Mutational analysis of a nanobody designed against arsenate reductase

The target is arsenate reductase from a Flavobacteriales bacterium.

Target sequence: MHYEKSELTIIYNSKKSIDKKTLAIAQAISSNINRQDINEVRLSNTLFRLAVGKLNLKAKDIMDKSNPYYQENIKGRDPDIDSAYYMIMNNPALLKNPIALYKGKVVFCSTPSDVLKIC

Starting nanobody, numbered sequentially rather than by an antibody scheme: QVQLVESGGGLVQPGGSLRLSCAASGFTGPILLLAWFRQAPGKEREGVSWLLTDDSFKTYVDSVKDRFTISRHNANNTVYLQMNMLKPEDTAIYYCAALPPDDDDDDDEYERYWGQGTQVTVSS

The two are predicted to dock like this:
């Protein structure tokens, strides 16, 4: 059954149940989901820069501050966007996920229902 | 087994109101999300409103914001769409949809359940 075909990109961790619930709700928004599972695909630099730019963040603010790598290596510093991208590529769990991108909007999904804010 | 049954559609003049109902039955577990979609002639089916069944969140597509209200009755799994200030462009078949919670399978695709639809016509 087909409905709304505009592409919704969701960057998520398939090993976390909260992220999988977020993906399930995203499927109620669009029939065209670009699934960016951090365990299966490398996040593109283009998507990363788009997310940081649209959220109007410092590069470190897209990172999970509870991650031990952040606490040991990033806290108190301000890495540039290129450095942050490579840190995340080497440690994908460092990314603060899920992140949804749809029709030019970007949303951090702290709870599964947050993805609906992108409507 | 699983059924979603919409009702309350009809013909109404511009500026009028209708209240749609959707009765959900036959689900073996809790429903995570209830939603209303609509399909106008010659258009893709589009989302209208979404409601989490724990009542923690609801939202609307921009074109109906401030005119439509989604709600539900906890005791009987009935979801409502109160439609006020109706316009000719709201003319469509309105469908109720339900999303059950995620299972433990790694498959990320969820089957949504759909009703048969109820016609809303806004016309002079």
């Amino acid at each position: 059954m087909h409905y709304e075909k505009s592409e919704l990109t969701i960057i998520y961790n398939s090993k976390k149940s909260i992220d999988k619930k977020t993906l399930a709700i995203a499927q109620a928004i669009s029939s065209n989901i670009n699934r960016q599972d951090i365990n299966e695909v490398r996040l593109s630099n283009t998507l990363f820069r788009l997310a940081v730019g649209k959220l109007n963040l410092k590069a470190k603010d897209i990172m999970d501050k509870s991650n031990p790598y952040y606490q040991e290596n990033i806290k108190g510093r301000d890495p540039d966007i290129d450095s942050a991208y490579y840190m995340i590529m080497n440690n994908p769990a460092l990314l603060k996920n899920p992140i949804a991108l749809y029709k030019g909007k970007v949303v951090f999904c702290s709870t599964p229902s947050d993805v609906l804010k992108i409507c | 087994q699983v059924q979603l049954v919409e009702s309350g559609g009809g013909l109404v003049q511009p500026g009028g109101s209708l209240r749609l109902s959707c009765a959900a039955s036959g689900f073996t577990g809790p429903i995570l999300l209830l939603a209303w979609f609509r399909q106008a002639p010659g258009k893709e089916r589009e989302g209208v409103s979404w409601l989490l069944t724990d009542d923690s969140f609801k939202t609307y597509v921009d074109s109906v914001k401030d005119r439509f209200t989604i709600s539900r009755h906890n005791a009987n799994n009935t979801v409502y769409l109160q439609m006020n200030m109706l316009k000719p462009e709201d003319t469509a078949i309105y469908y109720c949809a339900a999303l059950p919670p995620d299972d433990d399978d790694d498959d990320d695709e969820y089957e949504r359940y759909w009703g048969q639809g109820t016609q809303v016509t806004v016309s002079s």

All structures and binding effects described here are inferred by computation, not observed in experiment.

1. In the event of mutations T59S and E109L, predicted affinity falls below that of the starting design, which remains the template (the best design so far). Beforehand, binder Thr59 in CDR2 only grazes target Leu116, and Glu109 in CDR3 has no lasting partner. The variant cannot be placed reliably on the target, and such sparse contacts do not explain why.

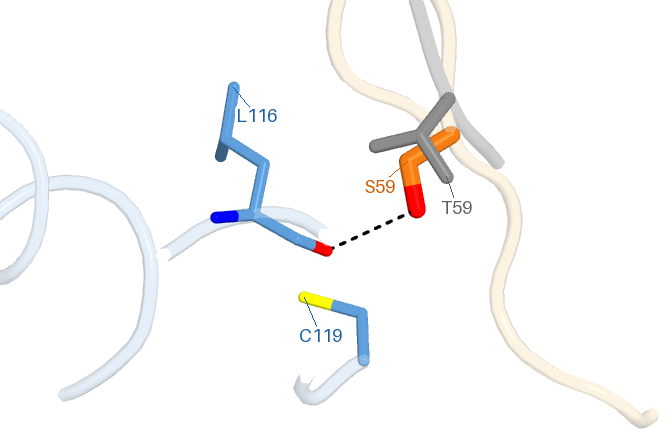
T59S beside target Leu116 and Cys119, with the old side chain gray, the new one orange and target residues blue. Each close-up shows one of several predicted models, with close polar atoms joined by dashes; the discussion ignores those that don't recur across predictions.

2. If T59S, Y110D and R112K are introduced, the predicted verdict is severe impairment. In the template's CDR3, Tyr110 rests against target Ala24, while Arg112 lies along target Tyr3 and hydrogen-bonds to it and to the Gln27 backbone. No dependable binding mode emerges. Aspartate may be a poor cover for a nonpolar alanine, though the three mutations cannot be separated.

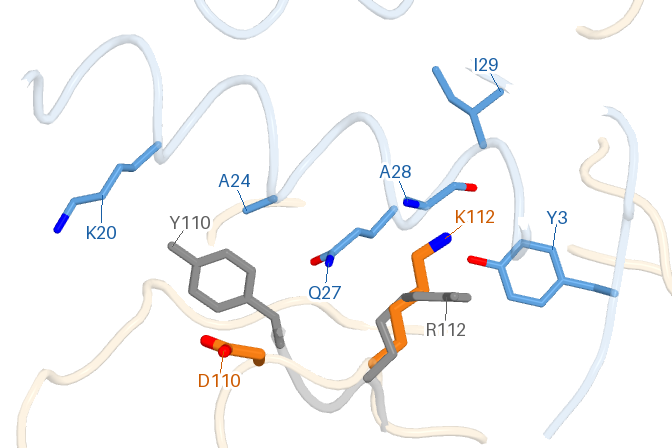
R112K and Y110D, overlaid on the earlier pose, near target Tyr3, Ala24 and Gln27.

3. With L32N, L99S and R112Q in place, the binder is expected to underperform the template by a wide margin. Its Leu32 in CDR1 and Leu99 in CDR3 both meet Ile25 on a target helix. The variant's placement is uncertain, but small polar side chains would plausibly shield that isoleucine less well, and the arginine at 112 is removed at the same time.

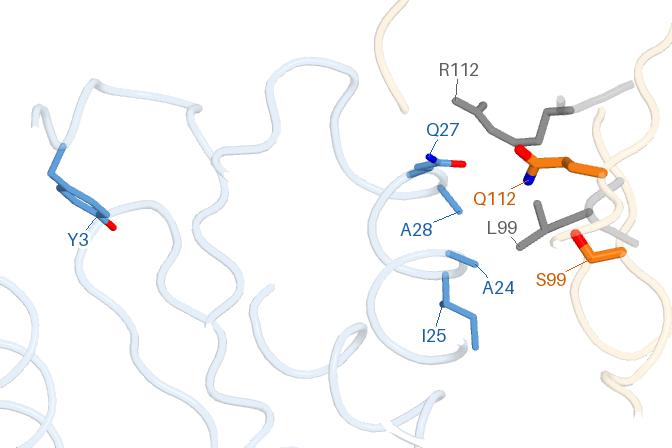
R112Q and L99S near target Tyr3, Ile25 and Gln27.

4. In this round, F57L and D104Q render the binder less sticky in the prediction. Binder Phe57 in CDR2 lies against target Leu116 and Lys117, whereas Asp104 in CDR3 holds no regular contact. The model settles on no clear arrangement. Leucine may lack the broad face that a ring offers to these helical residues.

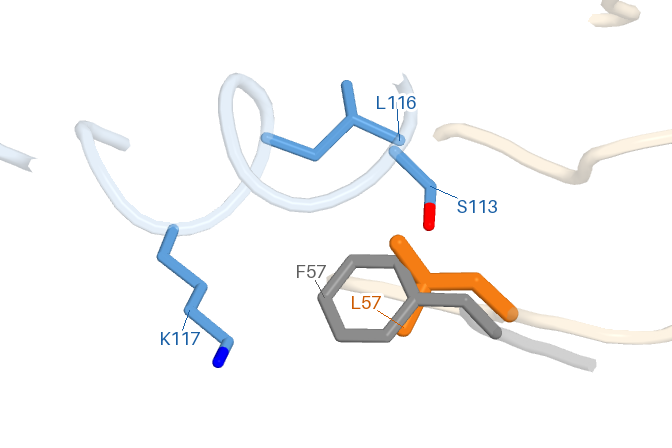
F57L beside target Ser113, Leu116 and Lys117.

5. In the event of F57Y and D104T, affinity will probably stay about where it is. Binder Tyr57 keeps the phenylalanine's contacts with target Leu116 and Lys117, suggesting that the added hydroxyl is tolerated, and Thr104 brushes target Lys20 and Lys21. Binder Trp50 gains target Ile29, but Glu44 loses its salt bridge to target Lys5 and Trp114 leaves target Met1. The template is unchanged.

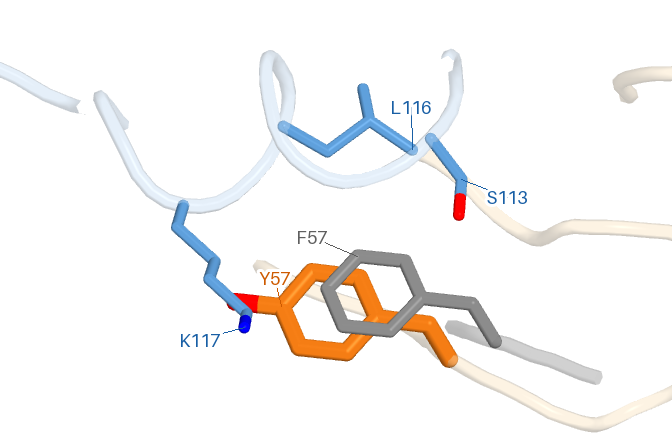
F57Y beside target Ser113, Leu116 and Lys117.

6. If L52F and Y110D are introduced, binding is predicted to suffer greatly. Binder Leu52 in CDR2 originally sits against target Ser113, and Tyr110 against target Ala24. The variant has no trustworthy pose. Phenylalanine may be too bulky for the original seat, and Asp110 recurs from round 2, so either could be responsible.

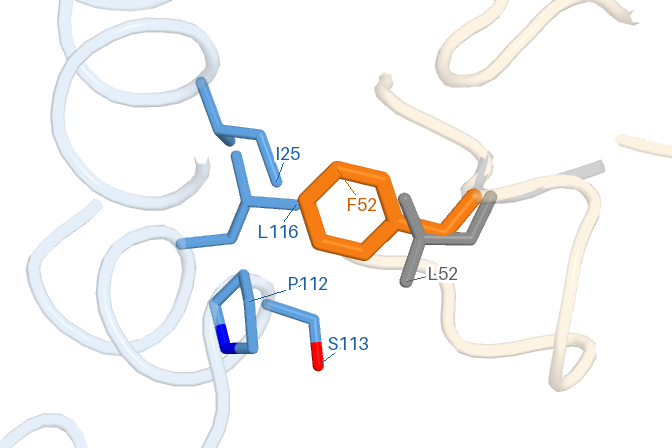
L52F, overlaid on the earlier pose, near target Ile25, Ser113 and Leu116.

7. With F57Y and Y110R in place, the binder outperforms the template in the prediction, and both mutations are carried forward. Binder Tyr57 now lies against target Ser113 and Leu116 instead of Leu116 and Lys117. Arg110 retains the contact with target Ala24, presumably through its aliphatic stem, and binder Leu33 and Trp50 close on target Ala28. Comparison with round 5 hints that Arg110 matters, although that variant also carried D104T.

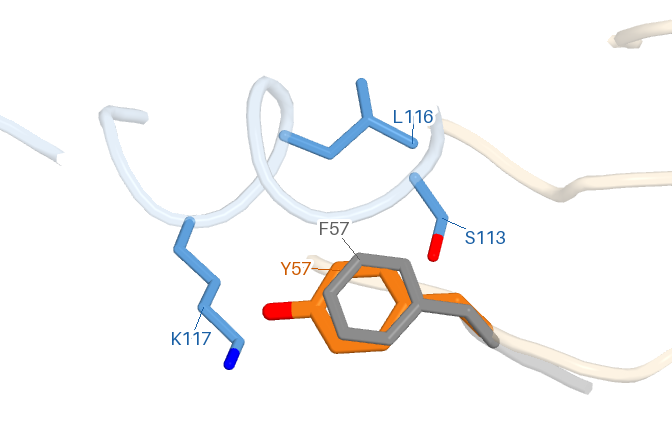
F57Y near target Ser113, Leu116 and Lys117.

8. Here, L52A, Y57S and R112Y render the modelled binder far less sticky. Binder Ala52 keeps target Ser113 but loses Leu116, and Ser57 only skims the two. Tyr112 contacts target Ala28 and bonds to its backbone, abandoning Tyr3 and Gln27. The pose shifts: binder Asp54 and Asp55 hydrogen-bond to target Ser113, but Asp55 approaches the like-charged target Asp114, while binder Arg45 leaves Met1 and Tyr3 and Leu33 leaves Ala28. The lost packing and the repulsion may outweigh the new bonds.

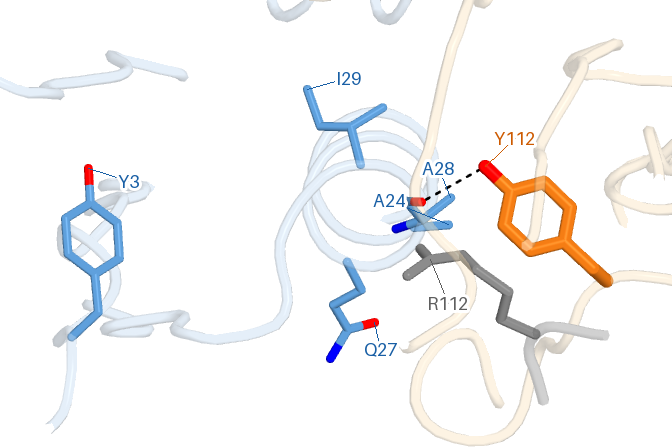
R112Y near target Tyr3, Gln27 and Ala28.

9. In the event of Y57R and D105E, predicted affinity drops sharply. Binder Tyr57 had covered target Ser113 and Leu116, while Asp105 in CDR3 had no stable partner. No reliable complex is obtained. Arginine would bring a positive charge near target Lys117 and remove the ring, making it the likelier cause, though this is not isolated.

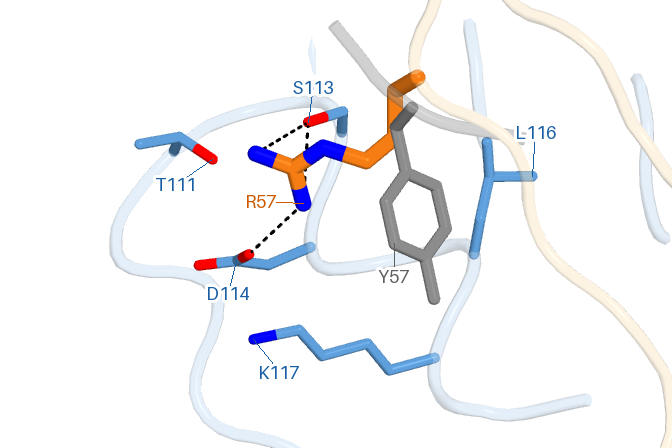
Y57R near target Ser113, Asp114, Leu116 and Lys117.

10. If L52A, D102T and R112N are introduced, the computed verdict is again heavy impairment. In the template, Leu52 meets target Ser113 and Leu116, Asp102 in CDR3 grazes target Lys21, and Arg112 engages target Tyr3, Gln27 and Ala28. The variant's position is unresolved. Ala52 recurs from round 8 and may fill its site poorly.

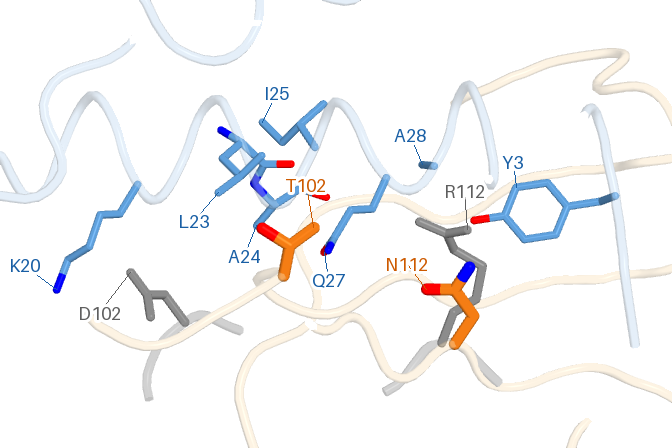
R112N and D102T, overlaid on the earlier pose, near target Tyr3, Lys20 and Gln27.

11. With T59I and D105Y in place, the binder is predicted to fall far short of the template. Binder Thr59 by now rests against target Leu116 and Cys119, and Asp105 remains unengaged. No convincing pose results. Isoleucine would seem suited to such nonpolar neighbors, so the contacts offer no clear explanation.

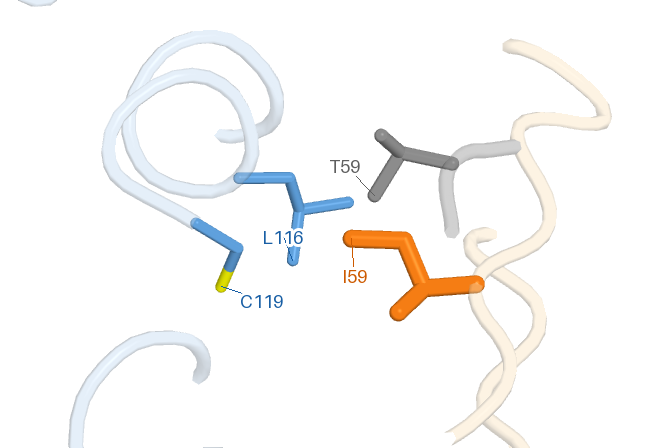
T59I beside target Leu116 and Cys119.

12. In this round, L52F, Y57M and R110L leave the binder much less sticky, according to the model. Binder positions 52 and 57 had shared target Ser113 and Leu116, and Arg110 had covered target Ala24. All the replacements are hydrophobic, yet the variant finds no well-defined seat, which suggests that shape matters as well as nonpolar character.

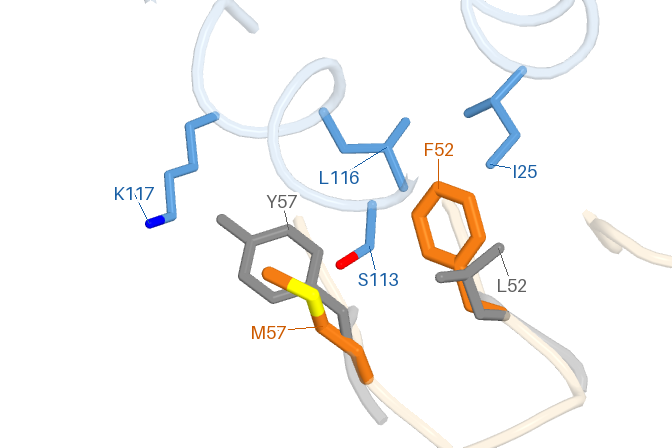
L52F and Y57M, overlaid on the earlier pose, near target Ser113, Leu116 and Lys117.

13. In the event of L33I, R110Q and R112D, affinity will probably decrease steeply. Binder Leu33 in CDR1 bridges target Ala28 and Leu116, and the two arginines face the target's Ala24 to Ala28 stretch and Tyr3. The new arrangement is indeterminate. Altered branching at 33 or added negative charge in an already acidic CDR3 could each contribute.

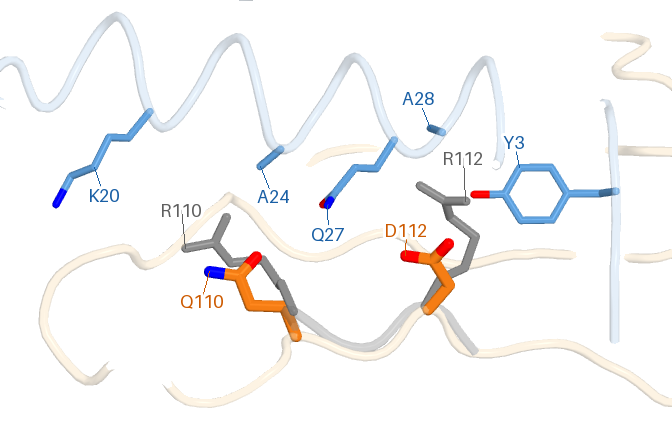
R112D and R110Q, overlaid on the earlier pose, near target Tyr3, Ala24 and Gln27.

14. If L32I, K58T and R112N are introduced, a large impairment is predicted. Binder residue 32 trades its contact with target Lys21 for a faint one with Ala24, and residue 58 in CDR2 stays unengaged. Asn112 keeps the bond to the target Gln27 backbone but gives up Tyr3 and Ala28. Binder Phe37 also leaves Tyr3, Arg45 loses its backbone bond to target Glu4, and Tyr57 leaves Leu116. This widespread loosening may explain the decline.

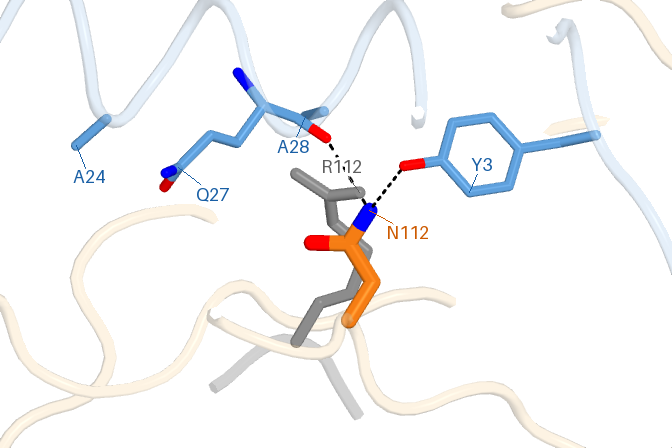
R112N near target Tyr3, Gln27 and Ala28.

15. With L33Y, L52F and L99E in place, the binder roughly matches the template in predicted binding and does not replace it. The pose is different. Binder Phe52 moves from the target's Ser113 and Leu116 to Lys21, Ala24 and Ile25. Tyr33 merely skims Ala24 and Ala28, without the leucine's contact to Leu116, and Glu99 loses the light touch on Ala24 and Ile25. The phenylalanine thus appears acceptable in another binding mode.

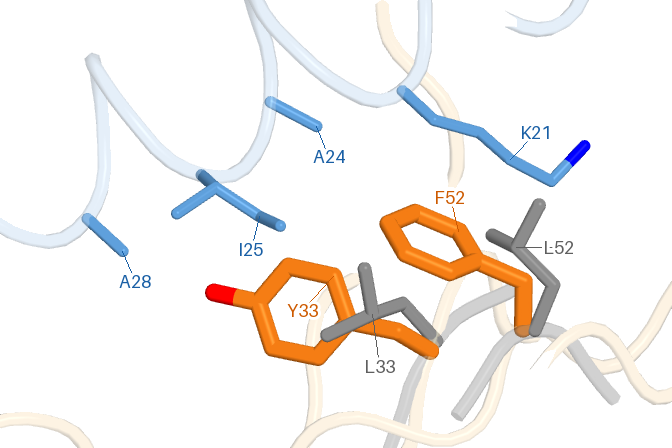
L52F and L33Y, with the old binder overlaid on the new pose, near target Lys21, Ala24, Ile25 and Ala28.

16. Here, L52T, R110F and R112G render the binder far stickier in the prediction, and the variant becomes the template. Binder Thr52 keeps target Ser113 but not Leu116, Phe110 lightly meets target Ala24 and Gln27, and Gly112 gives up all the arginine's contacts. Elsewhere, binder Leu33 gains target Ile25, Glu44 gains Tyr3, and Asp55 hydrogen-bonds to Ser113. Arg112 is therefore dispensable in this setting. Smaller residues at 52 and 112 may let the surfaces settle together, but no single mutation can be credited.

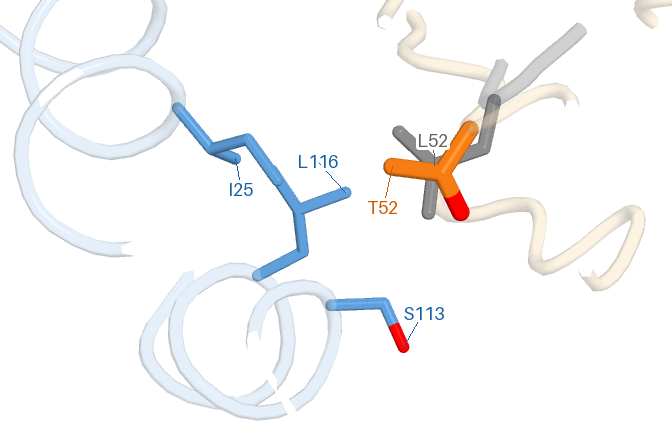
L52T near target Ile25, Ser113 and Leu116.

17. In the event of L32I, D108Y and E109D, predicted affinity increases, and all three join the template. Binder Ile32 keeps target Ile25 while releasing Lys21. In CDR3, Asp108 had only skirted target Tyr12, Gln27 and Arg35, whereas Tyr108 lies against Ala24. Asp109 turns a marginal contact with Arg35, on a target strand, into a salt bridge. The added nonpolar cover and charge pairing plausibly outweigh binder Glu44's lost contact with target Tyr3.

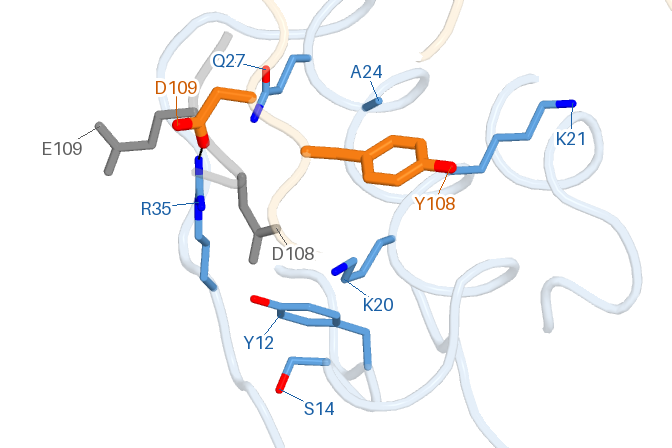
D108Y and E109D near target Ala24, Gln27 and Arg35.

18. If T52A, K58T and G112D are introduced, the predicted verdict is impairment, and the template stands. Binder Ala52 only grazes target Ser113 and Leu116, where threonine had rested firmly on Ser113. Positions 58 and 112 are unengaged before and after. Binder Leu33 loses target Ala28, Tyr57 loses Ser113, and Asp54 loses its salt bridge to Lys21. Alanine may be too small to support CDR2, consistent with rounds 8 and 10, though it is never tested alone.

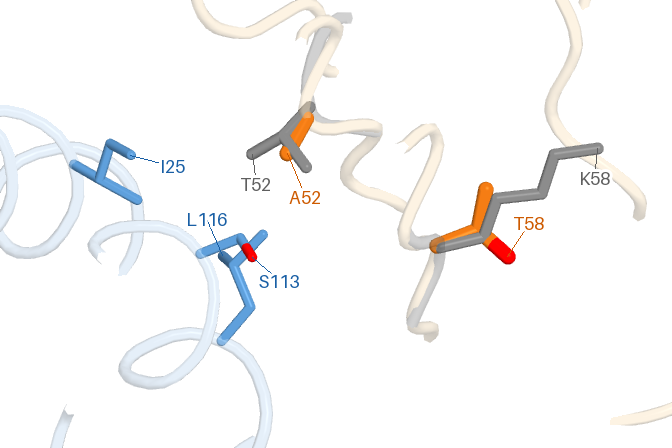
T52A and K58T near target Ile25, Ser113 and Leu116.

The best design overall is that of round 17, which carries L32I, L52T, F57Y, D108Y, E109D, Y110F and R112G. It is predicted to bind far better than the starting nanobody, with a confidently modelled interface.

Final sequence: QVQLVESGGGLVQPGGSLRLSCAASGFTGPIILLAWFRQAPGKEREGVSWLTTDDSYKTYVDSVKDRFTISRHNANNTVYLQMNMLKPEDTAIYYCAALPPDDDDDDYDFEGYWGQGTQVTVSS

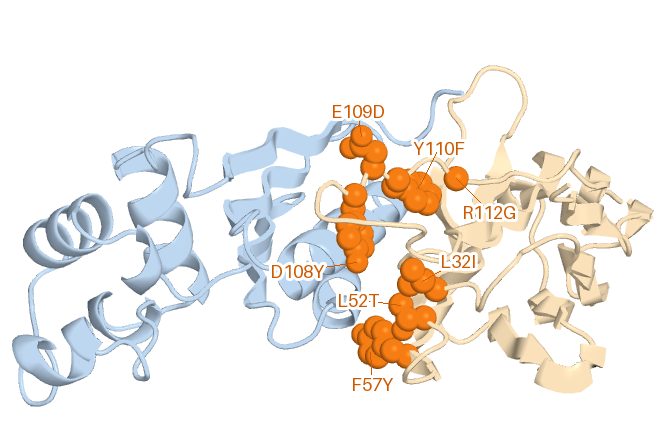
The final complex, with the target pale blue, the binder pale orange and side chains that differ from the start as orange spheres.

The predictions favor nonpolar cover for the target helix bearing Ala24, Ile25 and Ala28, supplied by aliphatic binder residues at 32, 33 and 99 and aromatic rings at 108 and 110. Binder Trp50 bonds to the Ala28 backbone and reaches target Leu116 and Cys119. Around target Ser113 to Cys119, the favored residues are an aromatic at 57 and threonines at 52 and 59. The framework's Phe37, Glu44, Arg45 and Trp114 hold the target's N-terminal loop around Tyr3. Binder aspartates supply polar anchors, with 54 paired to target Lys21, 55 to Ser113 and 109 to Arg35. Position 112 needs no side chain when accompanied by Thr52 and Phe110.

The predictions disfavor variants with alanine at 52, a non-aromatic residue at 57, aspartate at 110, or small polar residues at both 32 and 99, and phenylalanine at 52 holds its own only in a different pose. Because the mutations always come in groups, these preferences are inferences about combinations.